The starting design is a nanobody that rests all three of its binding loops, and part of its framework, against a pyridoxamine 5'-phosphate oxidase family protein from Streptosporangiales. The structures and binding effects described here may be plausible, but all are predicted, not measured.

Target sequence: MTSELEPLDPGTCLALLQDVPVGRIAWAGQDGTVTVLPVNFAMDGDALVFMTAPGAKLDAVRGGRPLTFEADDLEPALRTAWSVLLTGPAEVVTDPAETERLGALPLAPWARPAGARFVRLTPHKITGRRIPLHPGGVTSERVDPPDDPG

Starting nanobody: QVQLVESGGGLVQAGGSLRLSCAASERLSDFLYMGWFRQAPGKEREFVAAIMIVDGGTDYADSVKGRFTISRDNNKNTISLQMNSLKPEDTAVYYCAAKSRYDKRQGIPRLLHWGQGTQVTVSS

Predicted complex (target, then binder):
């Protein structure tokens, strides 16, 4: 690698999360395995919000374990990528006024199944990195659009 | 719709300098990345430099490191490429590119937007 990974400050990390619609939440199970599942998410201030129906994600939140969330984006044409990790407590939102307010967040329609609950993840630890893509073999040529763009 | 307009190209002798500018039709904060690419006759378009708008972080192709500097001016909605110690192999059409930030309400357009290009010619 011709460049070292550059750490990103927490404010930059939070801003970058606006640029992707899906990340992954992870937690450790009692059997020592780690479960990783995708979530559609939106930001409510600094907190990360997603919806989930009853199942493994909701059970993990109710078990009181901190969750880890990851999101990333790759742009080979500009030889850059970033990743963000968030760890912190998560809670199921039960207050009806908060449920109504969070309903206005830009979550995808398919991420709102019947019976789903809002989960709010409060980041206690935020880390992120700018990832330069390795020159040669890993950066594909992004050809021009056939027409003059713009 | 996004428009990017390059300027500052021209003819220069080897060892000389040029400064390219790219004016965007929208605020720079509406973009996630911006950058410069170039294409010489008979060659594929290649990456030159990029800047991540949110924190100003930059990256450069190995062939231009130490000679070229990308910068931004948020007040003028421009990015620039200062090109020093120019060589004949830097001769190309230089293009500005920008990737829009994701709009969760509208879904994604994951488009790179491109300018029209500006010719840089470095003579021996």
């Amino acid at each position: 690698m011709t460049s070292e990974l550059e750490p990103l400050d927490p404010g930059t990390c939070l801003a970058l999360l606006q640029d992707v619609p899906v990340g992954r939440i992870a937690w450790a199970g009692q059997d020592g395995t780690v479960t990783v599942l995708p979530v559609n998410f939106a930001m409510d201030g600094d907190a990360l919000v997603f919806m989930t129906a009853p199942g493994a994600k909701l059970d993990a939140v109710r078990g009181g374990r901190p969750l880890t969330f990851e999101a990333d984006d790759l742009e080979p044409a500009l030889r850059t990528a970033w990743s963000v990790l968030l760890t912190g407590p998560a809670e199921v939102v039960t207050d009806p006024a908060e449920t109504e307010r969070l309903g206005a967040l830009p979550l995808a329609p398919w991420a709102r199944p019947a019976g789903a609950r809002f989960v709010r993840l409060t980041p206690h630890k935020i880390t992120g990195r700018r990832i330069p893509l390795h020159p040669g073999g890993v950066t594909s040529e992004r050809v021009d659009p056939p027409d003059d763009p713009g | 719709q996004v428009q990017l307009v390059e300027s500052g190209g021209g003819l220069v002798q080897a060892g000389g300098s040029l400064r390219l500018s790219c004016a965007a039709s929208e605020r720079l904060s509406d973009f996630l990345y911006m950058g410069w690419f170039r294409q010489a006759p008979g060659k594929e378009r290649e990456f030159v430099a990029a800047i991540m708008i949110v924190d100003g972080g930059t990256d450069y192709a190995d062939s231009v490191k130490g000679r070229f500097t990308i910068s931004r001016d948020n007040n003028k909605n421009t990015i620039s490429l200062q090109m020093n110690s120019l060589k004949p192999e830097d001769t190309a059409v230089y293009y500005c590119a920008a990737k829009s930030r994701y709009d969760k309400r509208q879904g994604i357009p994951r488009l790179l937007h491109w300018g029209q290009g500006t010719q840089v010619t470095v003579s021996s």

Numbering runs sequentially along each chain, not by an antibody scheme. In CDR1, Leu32 touches the target's Asp19, while Tyr33 lies against its Glu75, Leu78 and Thr80. The nanobody's Phe37, Phe47 and Ala50 gather around the same Leu78. In CDR2, Met52 and Val54 meet target Leu16, and Asp55 forms a salt bridge with target Arg130.

In CDR3, Lys99 pairs with target Glu75, and Arg101 and Tyr102 both engage target Asp19. The same loop's Lys104 hydrogen-bonds to the target backbone at Leu17, Val20 and Phe41. This design is the first baseline, and each trial edits the best design so far.

Trial 1 changes leucine 32 to isoleucine, valine 54 to isoleucine and lysine 104 to arginine. The set is predicted to be beneficial and becomes the baseline. Ile32 now reaches target Leu16, and the larger Ile54 adds target Ala15, covering more of a hydrophobic helix surface. Arg104 keeps the lysine's backbone hydrogen bonds but leans on target Phe41 instead of Gln18. Its broad guanidinium group is well suited to a cluster of carbonyl oxygens, although any of the edits could account for the gain.

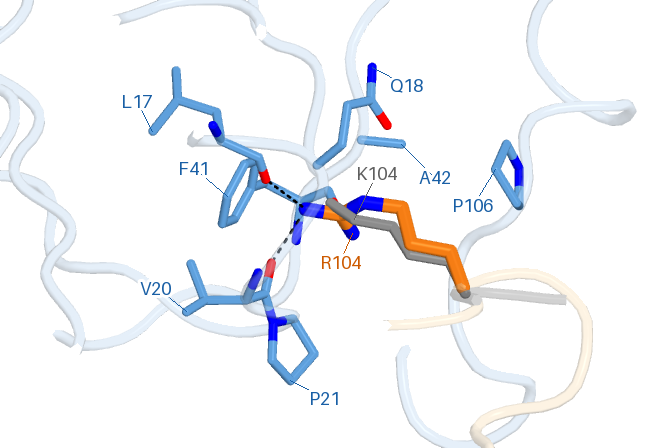
Lysine 104 to arginine beside target Leu17, Val20 and Phe41, with the old side chain gray, the new one orange and target residues blue. Only one of the repeated predictions is pictured each time, with dashes for its possible hydrogen bonds; the text goes by what most predictions agree on, which may be fewer bonds.

Trial 2 takes tyrosine 102 to aspartate and arginine 110 to histidine. This is predicted to impair binding severely, so the baseline stays. Tyr102 had contacted target Asp19 and Pro21, and Arg110 had bonded to target Asp19 and Asp73. Neither replacement holds a lasting contact, and the nanobody shifts. Placing a carboxylate near target Asp19 probably adds repulsion to the lost packing.

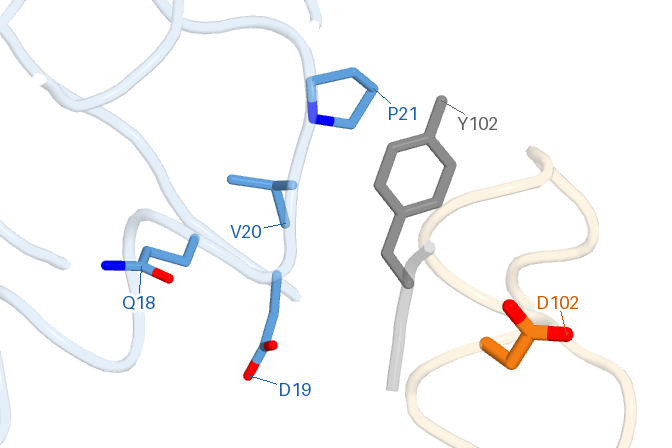
Tyrosine 102 to aspartate, with target Asp19, Val20 and Pro21.

Trial 3 combines isoleucine 32 to arginine, isoleucine 54 to asparagine and arginine 101 to asparagine. The variant is a far poorer predicted binder and is dropped. It cannot be placed reliably on the target, so only the old contacts offer clues. Both isoleucines covered target Leu16, a poor match for polar replacements, and asparagine cannot reproduce Arg101's salt bridge to target Asp19.

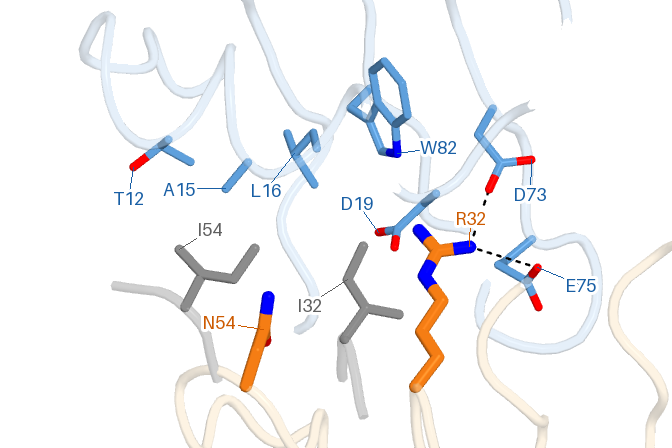
Isoleucine 32 to arginine and isoleucine 54 to asparagine, near target Thr12, Ala15, Leu16 and Asp19.

In trial 4, the edits are alanine 50 to tyrosine and lysine 99 to valine. The modelled interface improves, and both carry forward. Where alanine touched only target Leu78, Tyr50 also presses against target Thr80 and hydrogen-bonds to it. Val99 still touches target Glu75 but gives up the salt bridge, which the nanobody's Arg110 takes over as the pose adjusts. The tyrosine's extra reach is an appealing explanation, though it is not tested alone.

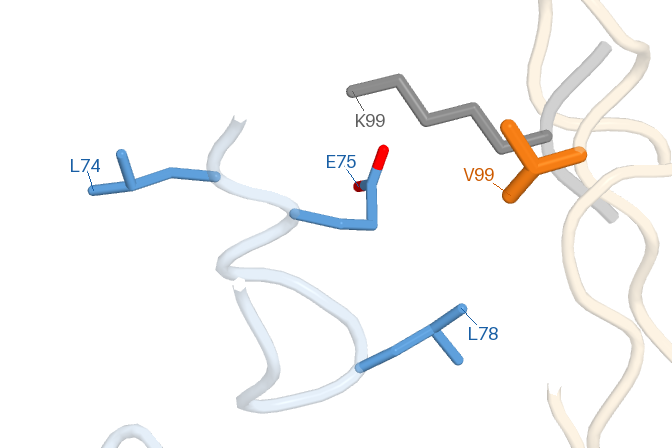
Lysine 99 to valine, alongside target Leu74, Glu75 and Leu78.

Trial 5 changes tyrosine 33 to serine and aspartate 55 to phenylalanine. The pair is predicted to be strongly deleterious and is not kept. No dependable pose emerges. Serine is presumably too small to cover target Glu75, Leu78 and Thr80 as the ring did, while phenylalanine has no charge to offer target Arg130.

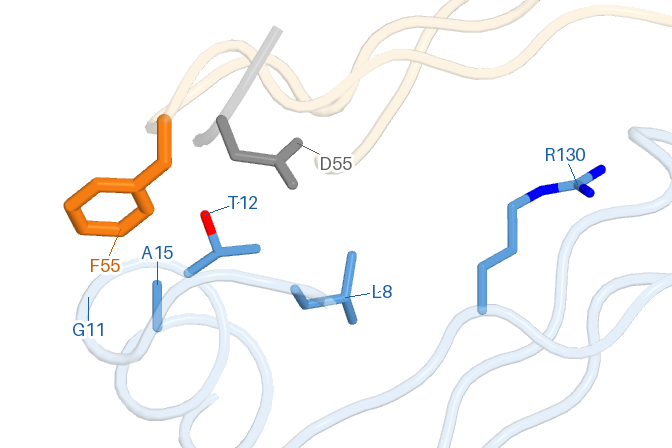
Aspartate 55 to phenylalanine, with target Leu8, Thr12 and Arg130.

Trial 6 pairs methionine 52 to glutamate with arginine 104 to asparagine. Predicted binding is greatly impaired, and the baseline holds. The variant's placement is uncertain, but the chemistry suggests two costs. Glutamate puts a charge where methionine met target Leu16, and asparagine is probably too short to reach the target backbone at Leu17, Val20 and Phe41.

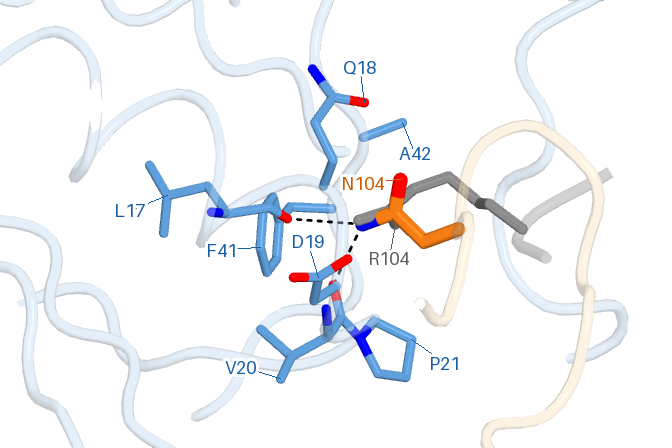
Arginine 104 to asparagine, shown with target Leu17, Val20 and Phe41.

Trial 7 makes three edits: isoleucine 32 to histidine, tyrosine 102 to asparagine and arginine 104 to lysine. The result is a poorer predicted binder and is set aside. His32 and Asn102 only graze the surface around target Asp19 that their predecessors covered. The nanobody moves, and Lys104 pairs with target Asp73 instead of the backbone site. Since lysine occupied that site in the starting design, its relocation may reflect the looser packing nearby.

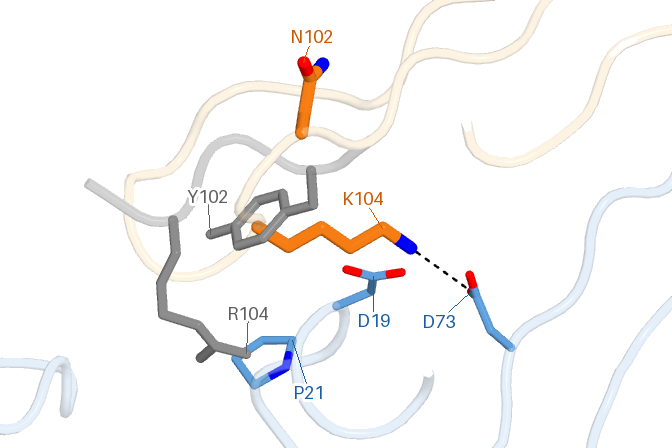
Arginine 104 to lysine and tyrosine 102 to asparagine near target Asp19, Pro21 and Asp73, with the old binder laid onto the new pose.

Trial 8 changes isoleucine 108 to arginine and arginine 110 to glycine. This is predicted to improve binding, and the variant becomes the baseline. The contacts do not explain why. Position 108 has no persistent target partner before or after, and Gly110 gives up salt bridges to target Asp73 and Glu75. Those bridges appear dispensable, at least with Arg108 present.

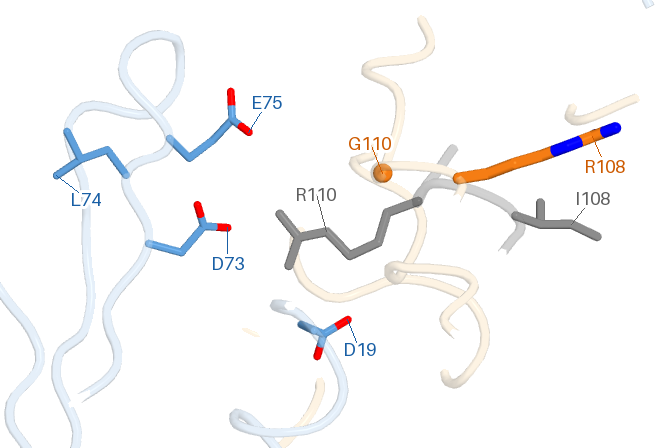
Arginine 110 to glycine and isoleucine 108 to arginine, with target Asp19, Asp73 and Glu75.

Trial 9 takes isoleucine 32 to leucine, tyrosine 50 to alanine and glycine 110 to proline. The modelled interface deteriorates, so none is retained. Leu32 loses touch with target Leu16, and Ala50 loses both the packing and the hydrogen bond at target Thr80. Those losses could be enough, although Pro110, which stays clear of the target, may also constrain the loop.

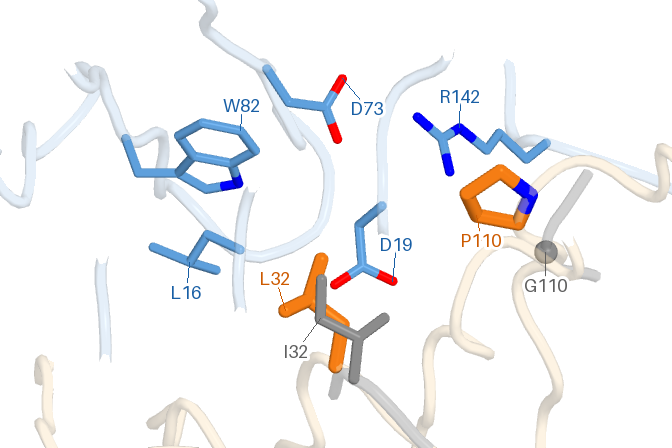
Isoleucine 32 to leucine and glycine 110 to proline, with target Leu16, Asp19 and Asp73.

Trial 10 brings together tyrosine 33 to valine, valine 99 to arginine and arginine 104 to leucine. The combination is predicted to be highly deleterious and is discarded. Arg99 gains salt bridges to target Asp73 and Glu75, but Val33 no longer reaches that glutamate, and Tyr50 loses its hydrogen bond to target Thr80. Leu104 still touches the target, yet its side chain cannot donate hydrogen bonds. The new charge pairs apparently fall well short of compensating.

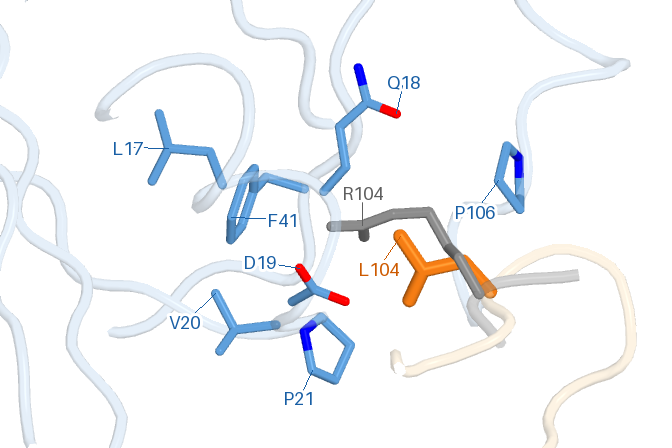
Arginine 104 to leucine among target Leu17, Gln18, Pro21, Phe41 and Pro106.

In trial 11, the edits are arginine 101 to asparagine and histidine 113 to tyrosine. They are predicted to impair binding, leaving the baseline unchanged. Asn101 still touches target Asp19, but the salt bridge is gone, as is the hydrogen bond to the backbone of target Ala15. Neither residue at position 113 makes a stable target contact, so position 101 is the likelier cause.

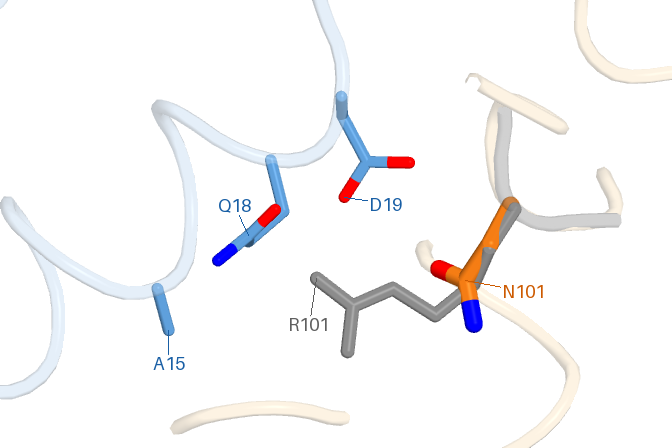
Arginine 101 to asparagine beside target Ala15, Gln18 and Asp19.

Trial 12 changes tyrosine 33 to isoleucine and tyrosine 50 to arginine. The modelled interface deteriorates sharply, and both tyrosines stay. Ile33 keeps the same target neighbours, but Arg50 lets go of target Thr80 and brings its positive charge near target Arg130. The pose changes, taking the nanobody's Met52 and Ile54 off target Leu16. Charge repulsion may contribute to that movement.

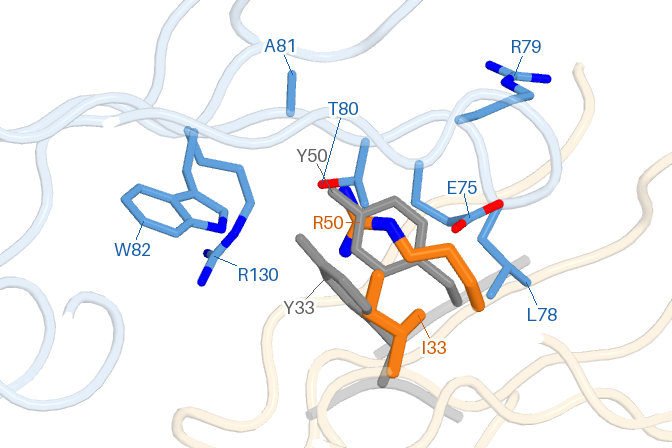
Tyrosine 33 to isoleucine and tyrosine 50 to arginine, with target Glu75, Leu78, Thr80 and Arg130.

Trial 13 takes tyrosine 50 to alanine, isoleucine 54 to valine and arginine 104 to lysine. This gives a poorer predicted binder, which is not carried forward. Ala50 no longer reaches target Thr80, and Val54 loses target Thr12. Lys104 preserves the backbone hydrogen bonds but lacks arginine's packing against target Phe41 and Ala42. Together, the smaller side chains seem to fill the interface less completely.

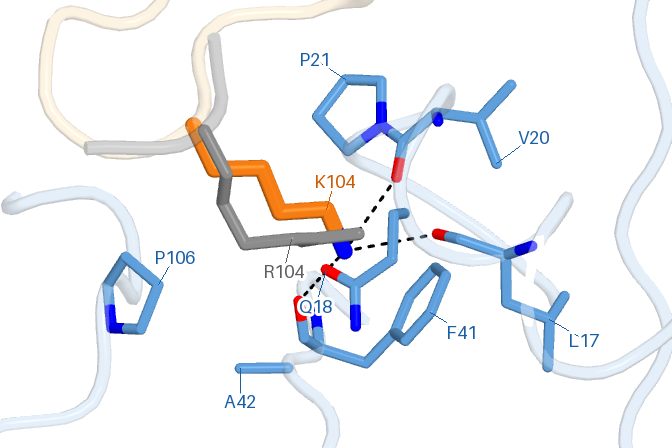
Arginine 104 to lysine, with target Leu17, Val20, Phe41 and Ala42.

Trial 14 pairs tyrosine 33 to lysine with arginine 105 to methionine. The edits are predicted to impair binding greatly and are dropped. Lys33 finds a salt bridge to target Asp73 and a hydrogen bond to target Thr80. Met105 settles on target Asp19, Val20 and Pro21, whereas the arginine only brushed the target. However, the nanobody repositions, Ile32 and Met52 leave target Leu16, and Tyr50 loses its hydrogen bond. The local gains seem to cost the wider fit.

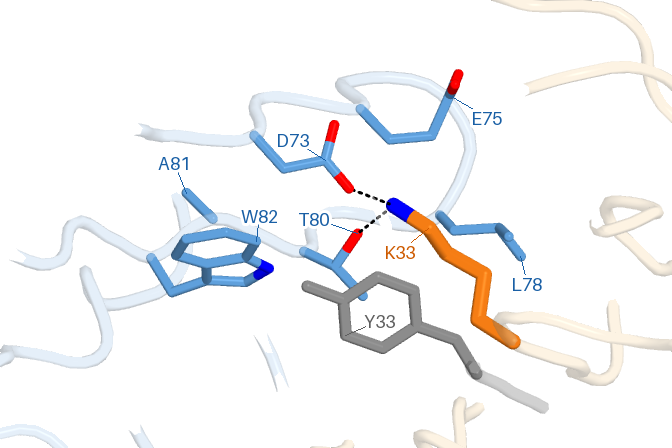
Tyrosine 33 to lysine near target Asp73, Glu75, Leu78 and Thr80.

Trial 15 changes tyrosine 102 to histidine and arginine 104 to tryptophan. The variant is a much poorer predicted binder, so the baseline stands. Without a trustworthy pose, the reasons are tentative. Tryptophan's rigid ring has a single hydrogen-bond donor and is unlikely to replace arginine against the target backbone, while histidine may cover target Asp19 and Pro21 less well than tyrosine.

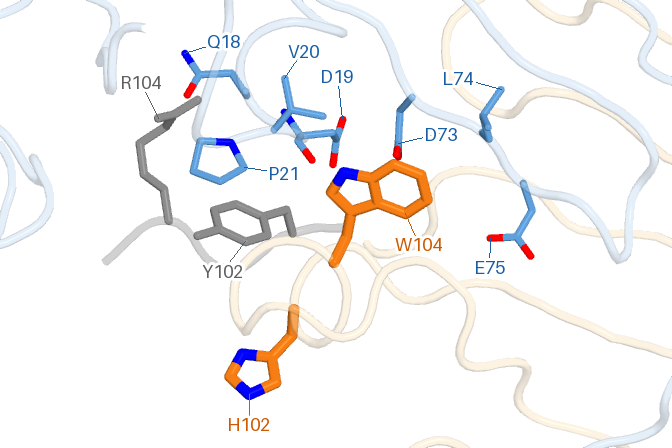
Arginine 104 to tryptophan and tyrosine 102 to histidine near target Asp19, Pro21 and Asp73, with the variant laid onto the earlier design's pose.

In trial 16, the edits are isoleucine 32 to arginine and glycine 57 to glutamine. They are predicted to be strongly deleterious, and neither is kept. Arg32 trades contact with target Leu16 for a salt bridge to target Asp73, and Gln57 hydrogen-bonds to target Glu6. Meanwhile, Ile54 loses target Thr12 and Leu16, and Arg101 loses its bond to target Ala15. New polar contacts again seem a poor exchange for a close fit to this helix.

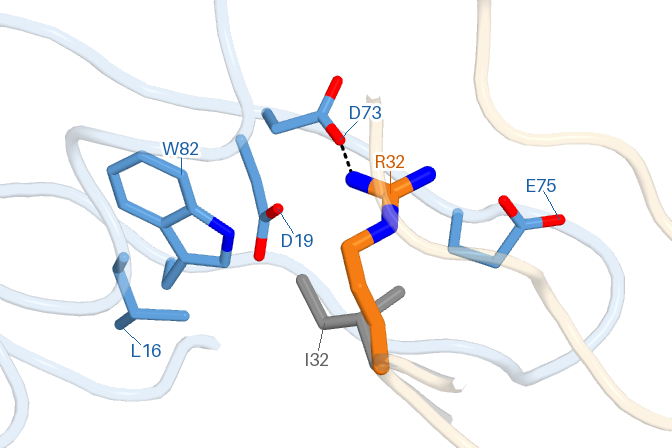
Isoleucine 32 to arginine, with target Leu16, Asp19 and Asp73.

Trial 17 combines tyrosine 33 to glycine, valine 99 to glutamine and arginine 104 to asparagine. The modelled interface deteriorates severely, and the baseline remains. Gln99 touches target Glu75 as valine did, but Gly33 only skims target Leu78. Asn104 keeps contact with target Pro106 alone, with no backbone bonds. The pose shifts, plausibly because two anchoring side chains shrink at once.

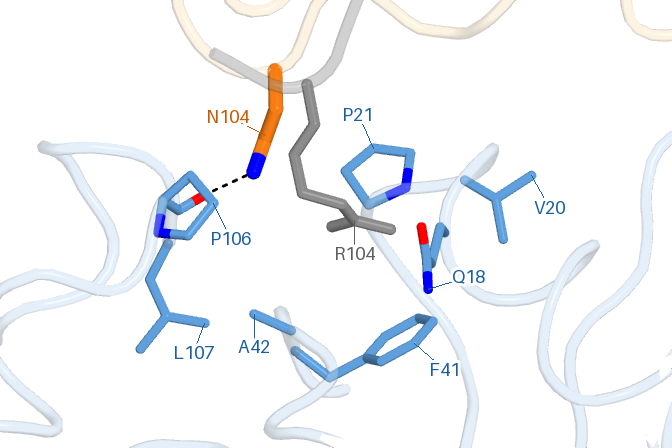
Arginine 104 to asparagine near target Val20, Phe41 and Pro106.

The best design overall is the one from trial 8, a far better predicted binder than the start. It carries Ile32, Ile54 and Arg104 from trial 1, Tyr50 and Val99 from trial 4, and Arg108 and Gly110 from trial 8, and its interface is modelled with confidence.

Final nanobody: QVQLVESGGGLVQAGGSLRLSCAASERLSDFIYMGWFRQAPGKEREFVAYIMIIDGGTDYADSVKGRFTISRDNNKNTISLQMNSLKPEDTAVYYCAAVSRYDRRQGRPGLLHWGQGTQVTVSS

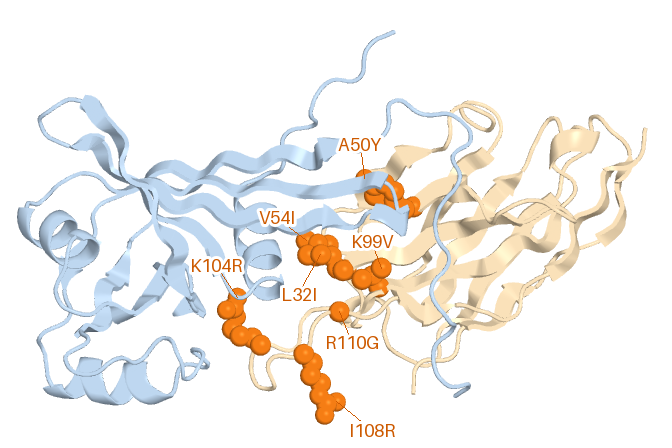
The whole final complex, with the target pale blue, the binder pale orange and the side chains that differ from the start as orange spheres.

Because edits always come in groups, the preferences at individual positions are inferences. With that limit, the predictions favor a binder that holds three patches together. Along the target helix bearing Thr12, Leu16 and Asp19, they favor hydrophobic side chains at binder positions 32, 52 and 54, here isoleucine, methionine and isoleucine. Around these, Arg101 and Tyr102 engage target Asp19, and Asp55 pairs with target Arg130.

Around target Leu78 and Thr80, the predictions favor aromatic rings: the binder's Tyr33 and Tyr50, supported by Phe37 and Phe47. At the backbone of target Leu17, Val20 and Phe41, they favor a long, positively charged hydrogen-bond donor at binder position 104, with arginine appearing to fit more fully than lysine. Binder positions 99 and 110 can do without a charge.

The changes to avoid, by these predictions, are replacing the binder's Tyr33 or Tyr102, shortening Arg101, putting a neutral residue at 104, setting polar side chains against target Leu16, and bringing a positive charge near target Arg130. Extra salt bridges to target Asp73 or Glu75 are not favored when they cost the packing and backbone hydrogen bonds at the three main patches.